User: The target is a YdgH/BhsA/McbA-like domain-containing protein, possibly just one domain of it, and the binder is a nanobody.

Target sequence: MKHFYSYLTAALLAGASFSALAAPLSVTAVNNQQAAGLQSLGAVSVSGVAGTSDDAVRKLQEKAADQGASHYRIIGLDTPGDSSLWRGNAEIYR

Starting nanobody: QVQLQESGGGLVQAGGSLRLSCAASGSISVIEFMGWYRQAPGKQREFVAISWSGNTNIAGSVKGRFTISRDNAKNTVYLQMNSLEPEDTAVYYCNVYDGGNSYWGQGTQVTVSA

Predicted structure:
């Protein structure tokens, strides 16, 4: 029995940033019922976001993905005063 | 840098009430979101309530029993907890977002006895 290991490929993969595996994953919205039983990872927030509410949601999704979340639930989303700059807060789940 | 001071926790009998406070201080310009999370023994941390610009959202499990309010002049958020149940036993954490960073308090213990 021979246990030869190809260490060349393992060494090259050691430098890979597999923490970025969450970046191509779509972080999906869940409602209250769907969130029941999911592991909460806390919350993410954004502010000063130009554009539409969708732009703020997209930034919340990016922050959720950066923390390894697979799901989010919008807790608050508005524009302060007569500003066209969005702020948002979402609970995030594994 | 923002510092958070939580208070108001303690031991209470089921059916009782508590009011939690969280005061934010330090290098504060504008606080966008202030809210409360809780973590029961052996369970995951969960959302309780959040306040922003006169708006609120409250977790369904405590809606009708818990109320969140905010004093912007003091940069302080309150959680009024009524009709407490043993299942509300947890460490309650204050969370604040100031437009750049998110901050968490050290937590205050709430224990509800049967």
């Amino acid at each position: 029995m021979k246990h030869f290991y190809s260490y060349l490929t393992a060494a090259l993969l050691a430098g890979a940033s597999f923490s970025a595996l969450a970046a191509p994953l779509s972080v999906t919205a869940v409602n209250n019922q769907q969130a029941a039983g999911l592991q909460s990872l806390g919350a993410v927030s954004v502010s000063g976001v130009a554009g539409t509410s969708d732009d703020a949601v997209r930034k919340l999704q990016e922050k959720a993905a950066d923390q390894g979340a697979s799901h989010y639930r919008i807790i608050g989303l508005d524009t302060p005063g007569d500003s066209s700059l969005w702020r948002g807060n979402a609970e995030i789940y594994r | 840098q923002v510092q958070l001071q939580e208070s108001g926790g303690g031991l209470v009998q089921a059916g009782g009430s508590l009011r939690l406070s969280c005061a934010a201080s330090g290098s504060i310009s504008v606080i966008e979101f202030m809210g409360w999370y809780r973590q029961a023994p052996g369970k995951q941390r969960e959302f309780v309530a959040i306040s922003w610009s006169g708006n609120t959202n409250i977790a369904g499990s405590v809606k009708g029993r818990f109320t969140i309010s905010r004093d912007n002049a003091k940069n302080t958020v309150y959680l009024q907890m009524n009709s407490l149940e043993p299942e509300d036993t947890a460490v309650y954490y204050c969370n604040v977002y100031d437009g750049g960073n998110s901050y968490w308090g050290q937590g205050t213990q709430v224990t509800v006895s049967a």

What is the site like?

Reply: It consists mainly of strands, flanked by a loop and part of a helix, and mixes hydrophobic, polar and charged side chains. The starting nanobody has no reliable placement on it. All structures and binding changes here are computed, not measured. Numbering runs sequentially along each chain, without an antibody scheme.

User: What do the binder substitutions Phe33Leu, Ile50Val and Gly99Ser do in the first round?

Reply: They are predicted to strengthen binding, and all three enter the running best. The nanobody now has a defined placement, with Leu33 in CDR1 against the target's Ala43, Val44, Ser45 and Asn89. Val50 in CDR2 grazes target Ile75 and Asn89, while Ser99 in CDR3 makes no lasting contact. Leucine may fit these strands better than a rigid ring, though this round cannot separate the substitutions.

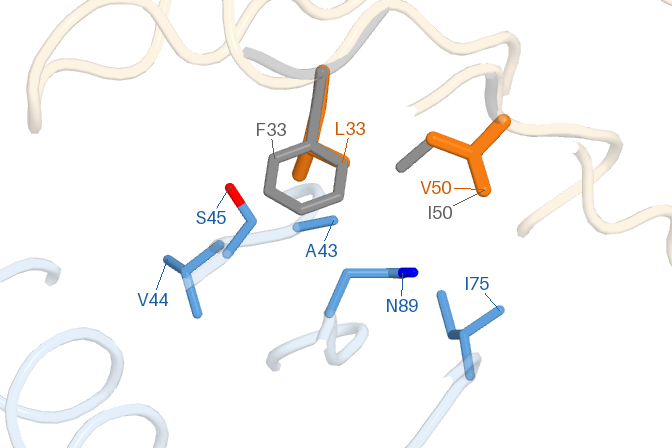
Phe33Leu and Ile50Val, with the old binder laid onto the new pose, old side chains gray, new ones orange, and target Ala43, Val44, Ser45, Ile75 and Asn89 blue. Only one of the repeated predictions is pictured each time, with dashes for its possible hydrogen bonds; only those that persist from model to model count as bonds in the text.

User: What about Val50Gln with Tyr97Glu?

Reply: That variant is a far poorer predicted binder and cannot be placed reliably. In the running best, Tyr97 in CDR3 rests against target Val44 and Lys63. Glutamate replaces that broad ring with a charge, which may be costly beside valine, although the more polar Gln50 could also contribute.

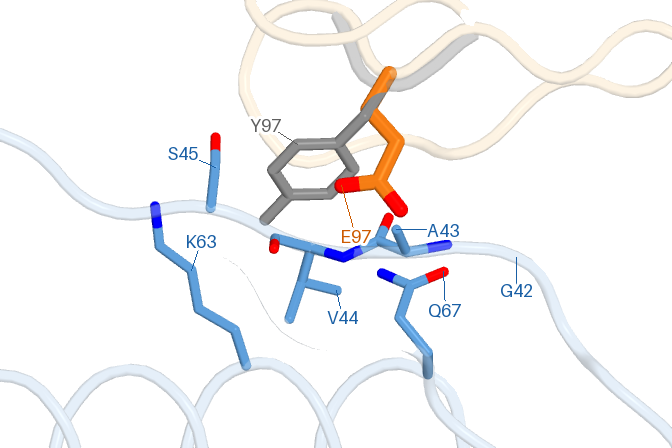
Tyr97Glu laid onto the earlier pose, near target Val44, Ser45 and Lys63.

User: How do Leu33Phe, Asn57Arg and Tyr97Asp fare?

Reply: They are predicted to diminish binding greatly, and no convincing complex forms. Besides altering the Leu33 and Tyr97 packing sites, they replace Asn57 in CDR2, which lies against target Ile75 and hydrogen-bonds to its backbone. Any of the three could be responsible.

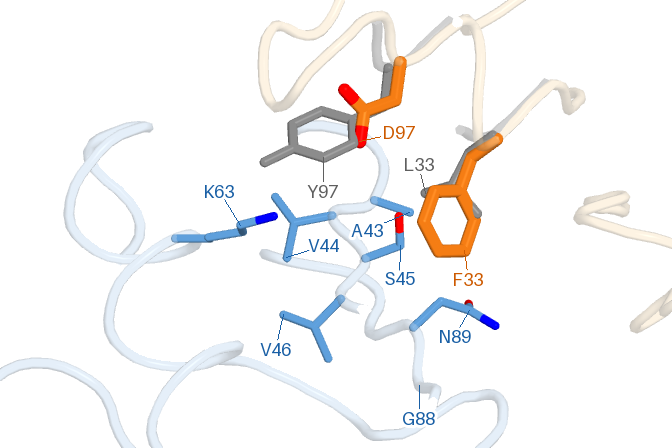
Leu33Phe and Tyr97Asp laid onto the earlier pose, near target Val44, Ser45, Lys63 and Asn89.

User: And Asn57His alone?

Reply: It makes the nanobody less likely to bind, by the model. Histidine still touches target Ile75 but loses the backbone hydrogen bond, suggesting that asparagine's small amide has the more suitable geometry. The binder also loses Glu32's salt bridge to target Lys63 and Phe47's contact with target Ile75. New contacts, from Tyr37 to target Glu91 and Tyr97 to target Ser45, apparently do not compensate.

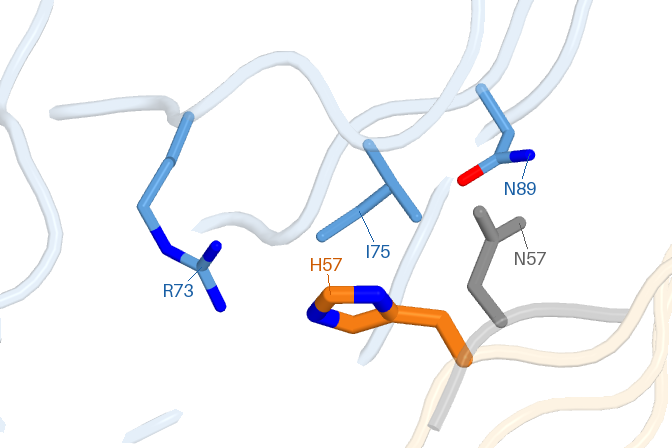
Asn57His beside target Arg73, Ile75 and Asn89.

User: What happens with Ser53Ala, Asn55Ile and Tyr97Phe?

Reply: This set is predicted to weaken binding. In CDR2, position 53 trades a backbone hydrogen bond to target Arg87 for simple packing, and position 55 stops brushing that arginine while still grazing target Asp78. Phe97 keeps the ring's contacts with target Val44 and Lys63. The reduced polar contact around the arginine is a plausible cause.

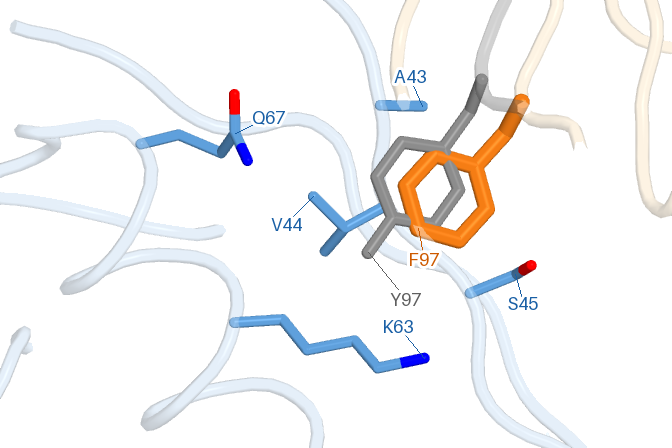
Tyr97Phe beside target Val44, Lys63 and Gln67.

User: What comes of Trp52His, Asn57Ile and Tyr97Asn?

Reply: The result is a poorer predicted binder. Trp52 in CDR2 covers target Gly76, Arg87, Gly88 and Asn89, whereas histidine shifts toward target Ser45 and Val46 and hydrogen-bonds to Ser45 and Asn89. Ile57 packs against target Ile75 and Asn89, but its side chain cannot bond to the backbone. Asn97 only skims target Ala43 and Gln67, and Leu33 loses part of its footprint. The added hydrogen bonds seem not to repay these losses.

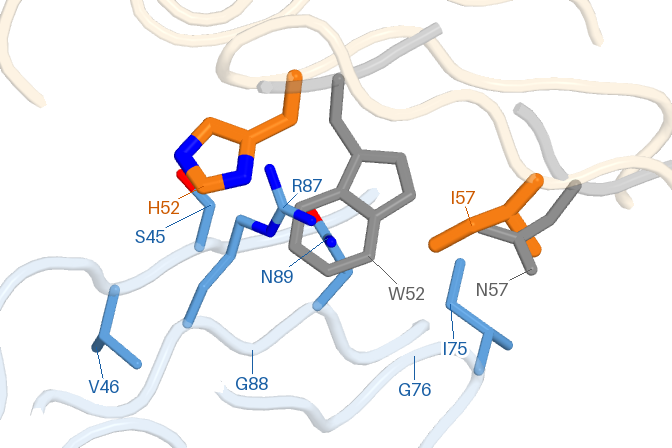
Trp52His and Asn57Ile among target Ser45, Ile75, Arg87 and Asn89.

User: What does Ser102Thr do?

Reply: It is predicted to diminish binding. Ser102 in CDR3 lightly touches target Leu41 and Gln67, and threonine forms a hydrogen bond to that glutamine. However, the binder's framework Gln44 loses contact with Gly37 and Leu38 in the target loop, so the local gain may cost fit elsewhere.

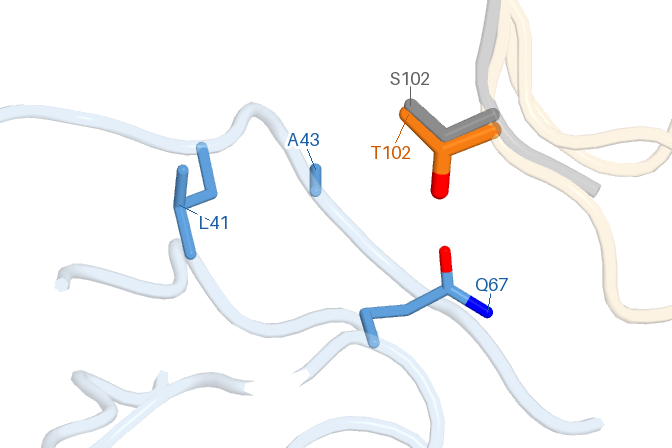
Ser102Thr beside target Leu41, Ala43 and Gln67.

User: How does Leu33His compare with the running best?

Reply: By the model, it is far less likely to bind. This substitution alone removes the reliable placement. Leucine's patch, target Ala43, Val44, Ser45 and Asn89, probably suits a flexible hydrocarbon better than a flat, polar ring that needs hydrogen-bond partners.

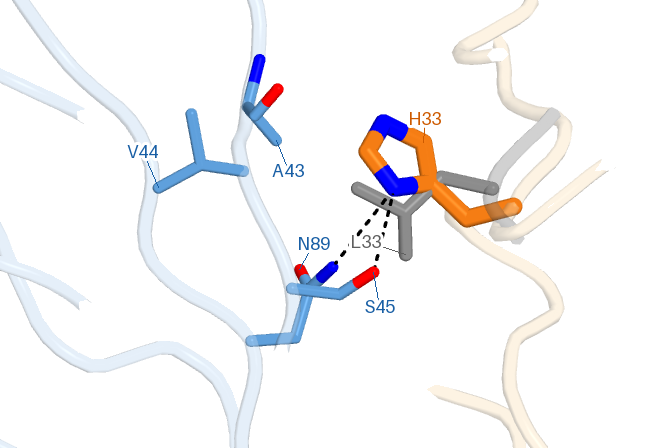
Leu33His beside target Ala43, Val44, Ser45 and Asn89.

User: And Asn57His together with Tyr97Trp?

Reply: The pair is predicted to weaken binding sharply, leaving the complex undefined. Asn57His alone does less harm and retains a placement, so the further drop points to Trp97, at least alongside His57. Its double ring may be too large for tyrosine's place by target Val44 and Lys63.

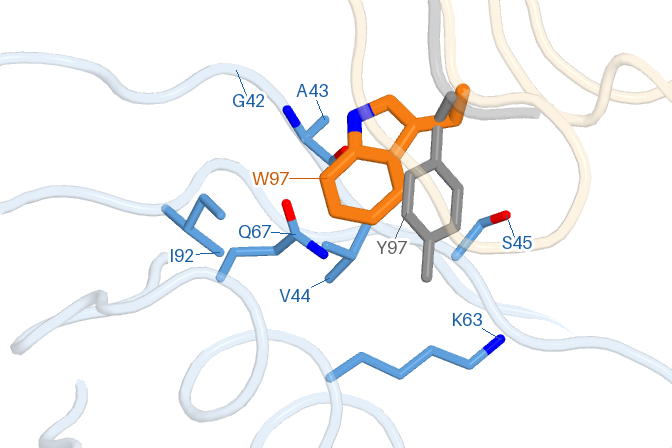
Tyr97Trp laid onto the earlier pose, near target Val44, Lys63, Gln67 and Ile92.

User: What about a round of Leu33Ile, Asn95Ser and Tyr97Phe?

Reply: It gives a much poorer predicted binder, with no dependable placement. Asn95 in CDR3 hydrogen-bonds to the backbone of target Ala43, which serine may be too short to reach. Isoleucine branches nearer the backbone than leucine and may sit awkwardly on the strands. An earlier Phe97 variant stays docked, which casts more suspicion on the other two substitutions.

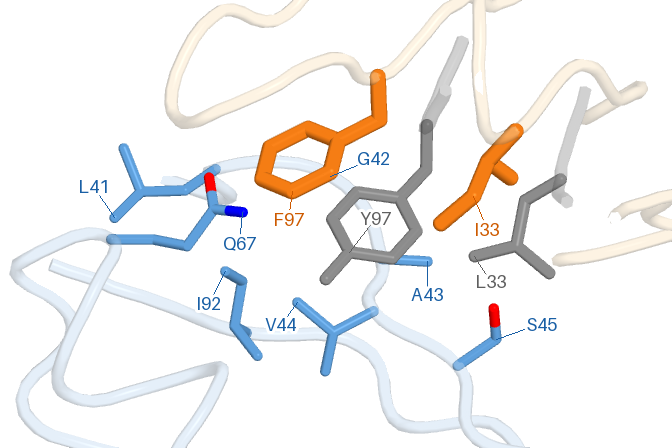
Tyr97Phe and Leu33Ile near target Ala43, Val44, Ser45 and Gln67.

User: How do Val30Asn, Trp52Phe and Ser99Gly fare?

Reply: They are predicted to boost binding, and all three join the running best. Phe52 keeps contact with target Arg87, Gly88 and Asn89 while exchanging Gly76 for Ser45. Gly99, unlike the serine, makes a backbone hydrogen bond to target Lys63, although Glu32 loses its salt bridge there. Position 30 has no steady contact either way. The smaller ring and a more flexible CDR3 may both help, as Val50, Ser53 and Tyr97 also gain packing.

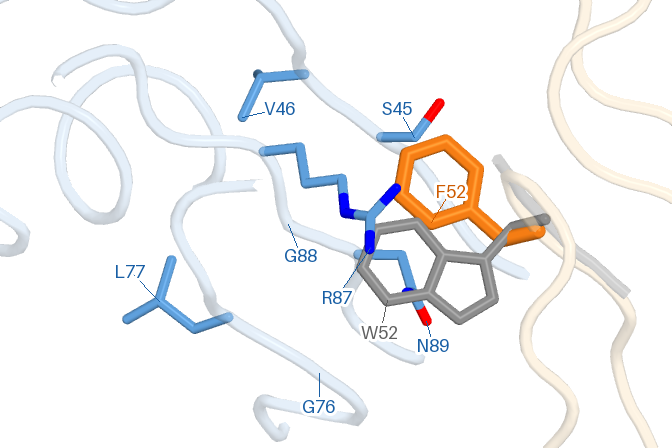
Trp52Phe among target Ser45, Gly76, Arg87, Gly88 and Asn89.

User: What happens with Leu33Tyr, Phe52Trp and Ser53Asp?

Reply: The model makes this variant much less likely to bind and cannot settle on a complex. Leu33 and Phe52 both touch target Ser45 and Asn89, so enlarging both may crowd the strands. Aspartate might seem a natural partner for target Arg87, to which Ser53 hydrogen-bonds, but it does not rescue this combination.

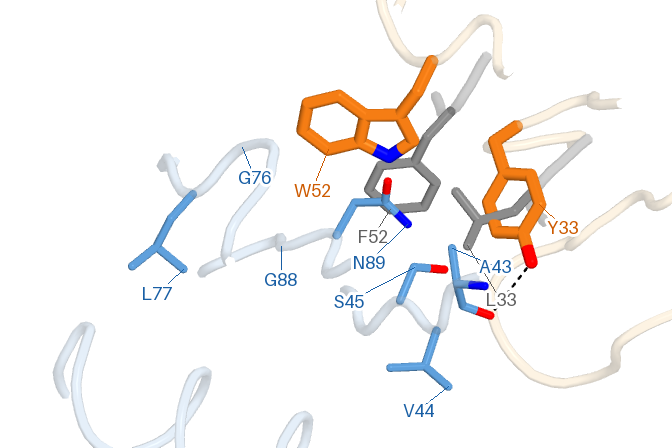
Phe52Trp and Leu33Tyr near target Val44, Ser45, Gly76 and Asn89.

User: What do Ser29Glu and Ile58Pro do?

Reply: They yield a better predicted binder, which becomes the running best. Neither position, in CDR1 and CDR2 respectively, holds a contact before or after. Elsewhere, framework Tyr37 gains a hydrogen bond to target Glu91, Tyr37 and Asn95 lose theirs to the backbone of target Ala43, and Val50 loses its packing against target Ile75. These contacts do not explain the improvement.

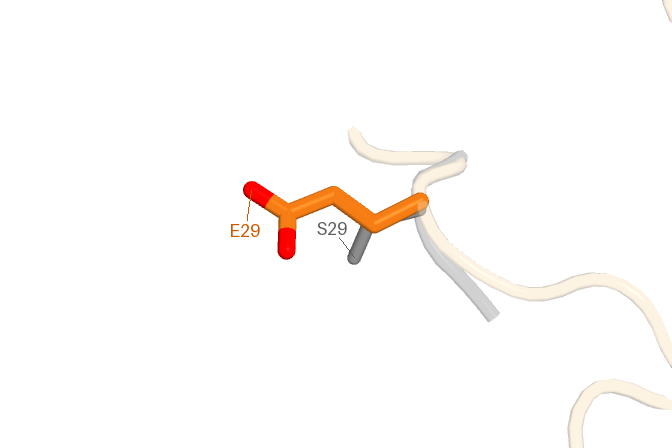
Ser29Glu, with no target residue close enough to be drawn.

User: And Tyr97His with Ser102Tyr?

Reply: Together they are predicted to diminish binding severely, and the placement becomes uncertain. Histidine offers a smaller, more polar ring where Tyr97 covers target Val44, Ser45 and Lys63. Tyr102 adds bulk where serine just reaches target Leu41 and Gln67. Either could unsettle CDR3.

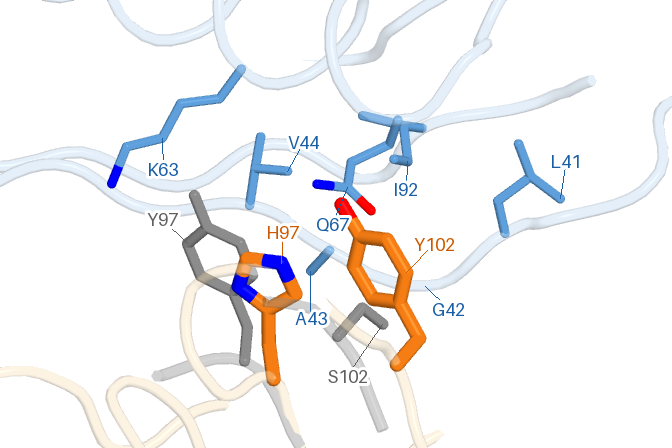
Ser102Tyr and Tyr97His near target Leu41, Val44, Lys63 and Gln67.

User: What comes of Leu33Tyr, Phe52Asn and Ser53Thr?

Reply: This is a far poorer predicted binder, lacking a trustworthy placement. Asn52 removes the ring that lies across target Arg87, Gly88 and Asn89, and Thr53 adds a branch beside that arginine. Tyr33 fares badly with either a large or a small residue at 52, which suggests, without proving, that it fits poorly itself.

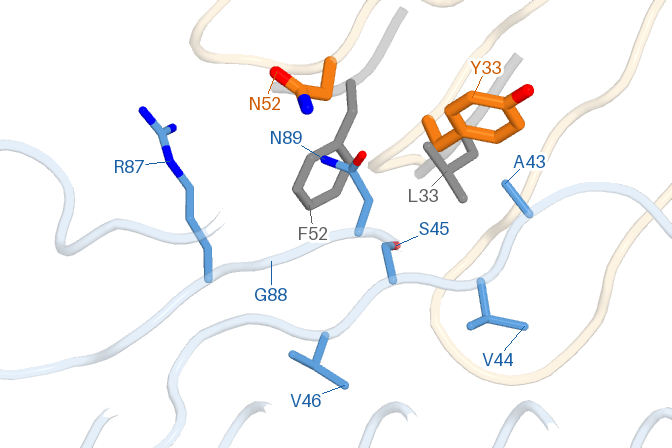
Leu33Tyr and Phe52Asn near target Val44, Ser45, Arg87 and Asn89.

User: What about Phe52Trp with Asn101Lys?

Reply: They are predicted to weaken binding greatly, though the nanobody stays docked. Trp52 regains target Gly76 and gives up Ser45, while Lys101 in CDR3 grazes target Gln67 just as asparagine does. Gly99 loses its hydrogen bond to target Lys63, and Tyr37 recovers its bond to target Ala43. The larger ring, or added positive charge near the target's lysine, could be responsible.

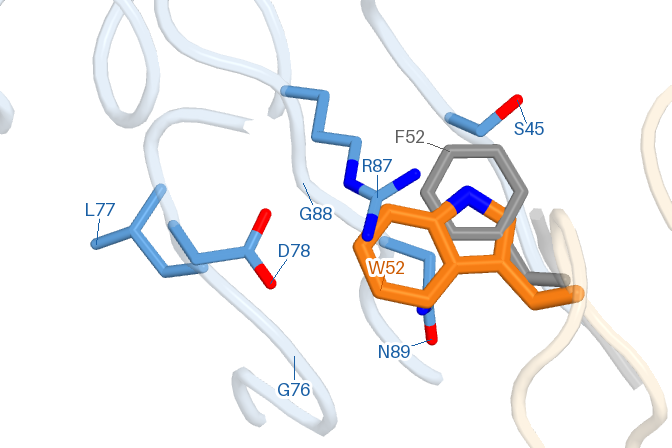
Phe52Trp among target Ser45, Gly76, Arg87, Gly88 and Asn89.

User: How does Gly100Ala fare?

Reply: The nanobody is more likely to bind, by the model, so Ala100 enters the running best. This CDR3 position keeps its backbone hydrogen bond to target Gln67. Asn95 regains its bond to the backbone of target Ala43, which Tyr97 now also touches. Meanwhile, Glu32 and Ser53 lose hydrogen bonds to target Ser45 and Arg87 respectively, and Leu33 leaves target Asn89. Alanine may help by restricting the loop to a useful shape.

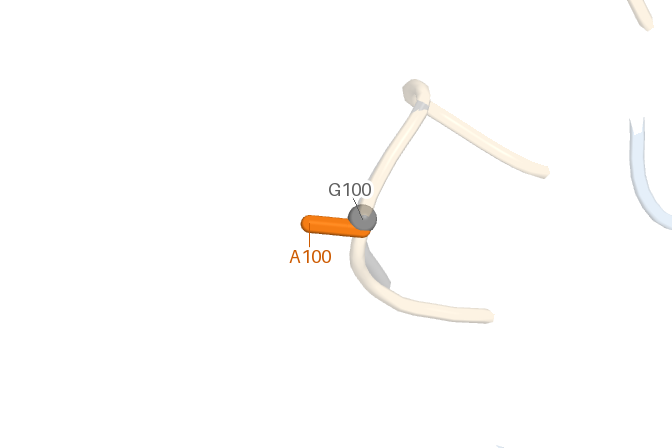
Gly100Ala, with no target residue close enough to be drawn.

User: Which design is best overall?

Reply: The one carrying Ala100, a far better predicted binder than the start, with a confidently modelled interface. Its substitutions are Ser29Glu, Val30Asn, Phe33Leu, Ile50Val, Trp52Phe, Ile58Pro and Gly100Ala, with position 99 back at glycine.

Final nanobody: QVQLQESGGGLVQAGGSLRLSCAASGSIENIELMGWYRQAPGKQREFVAVSFSGNTNPAGSVKGRFTISRDNAKNTVYLQMNSLEPEDTAVYYCNVYDGANSYWGQGTQVTVSA

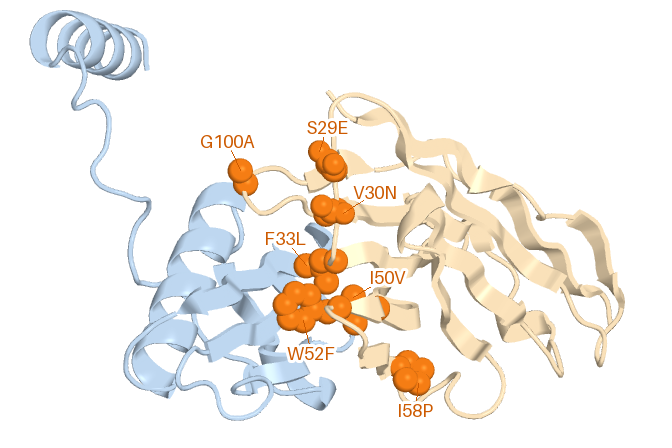
The whole final complex, with the target pale blue, the binder pale orange and side chains that differ from the start as orange spheres.

User: So what does this target want from a binder?

Reply: The predictions favor closely sized side chains over the target's strands: leucine at 33 and tyrosine at 97 against target Ala43, Val44 and Ser45, and phenylalanine at 52 across target Ser45, Arg87, Gly88 and Asn89. Support is most direct for Leu33, since 52 and 97 change only alongside other positions.

Around that core, they favor small polar residues, with Asn57 at target Ile75, Asn95 at the backbone of target Ala43 and Ser53 at target Arg87. Compact Gly99 and Ala100 offer backbone hydrogen bonds to Lys63 and Gln67 on the target's helix. The binder's framework contributes too: Tyr37 and Phe47 meet target Glu91, Gln44 and Arg45 hold the target loop, and Trp104 covers target Leu41 and Gly42.

The predictions disfavor rings at 33, histidine at 57, threonine at 102, and combinations that put an acid, a smaller polar residue or tryptophan at 97. They also caution against judging a substitution by a new hydrogen bond when packing is lost elsewhere.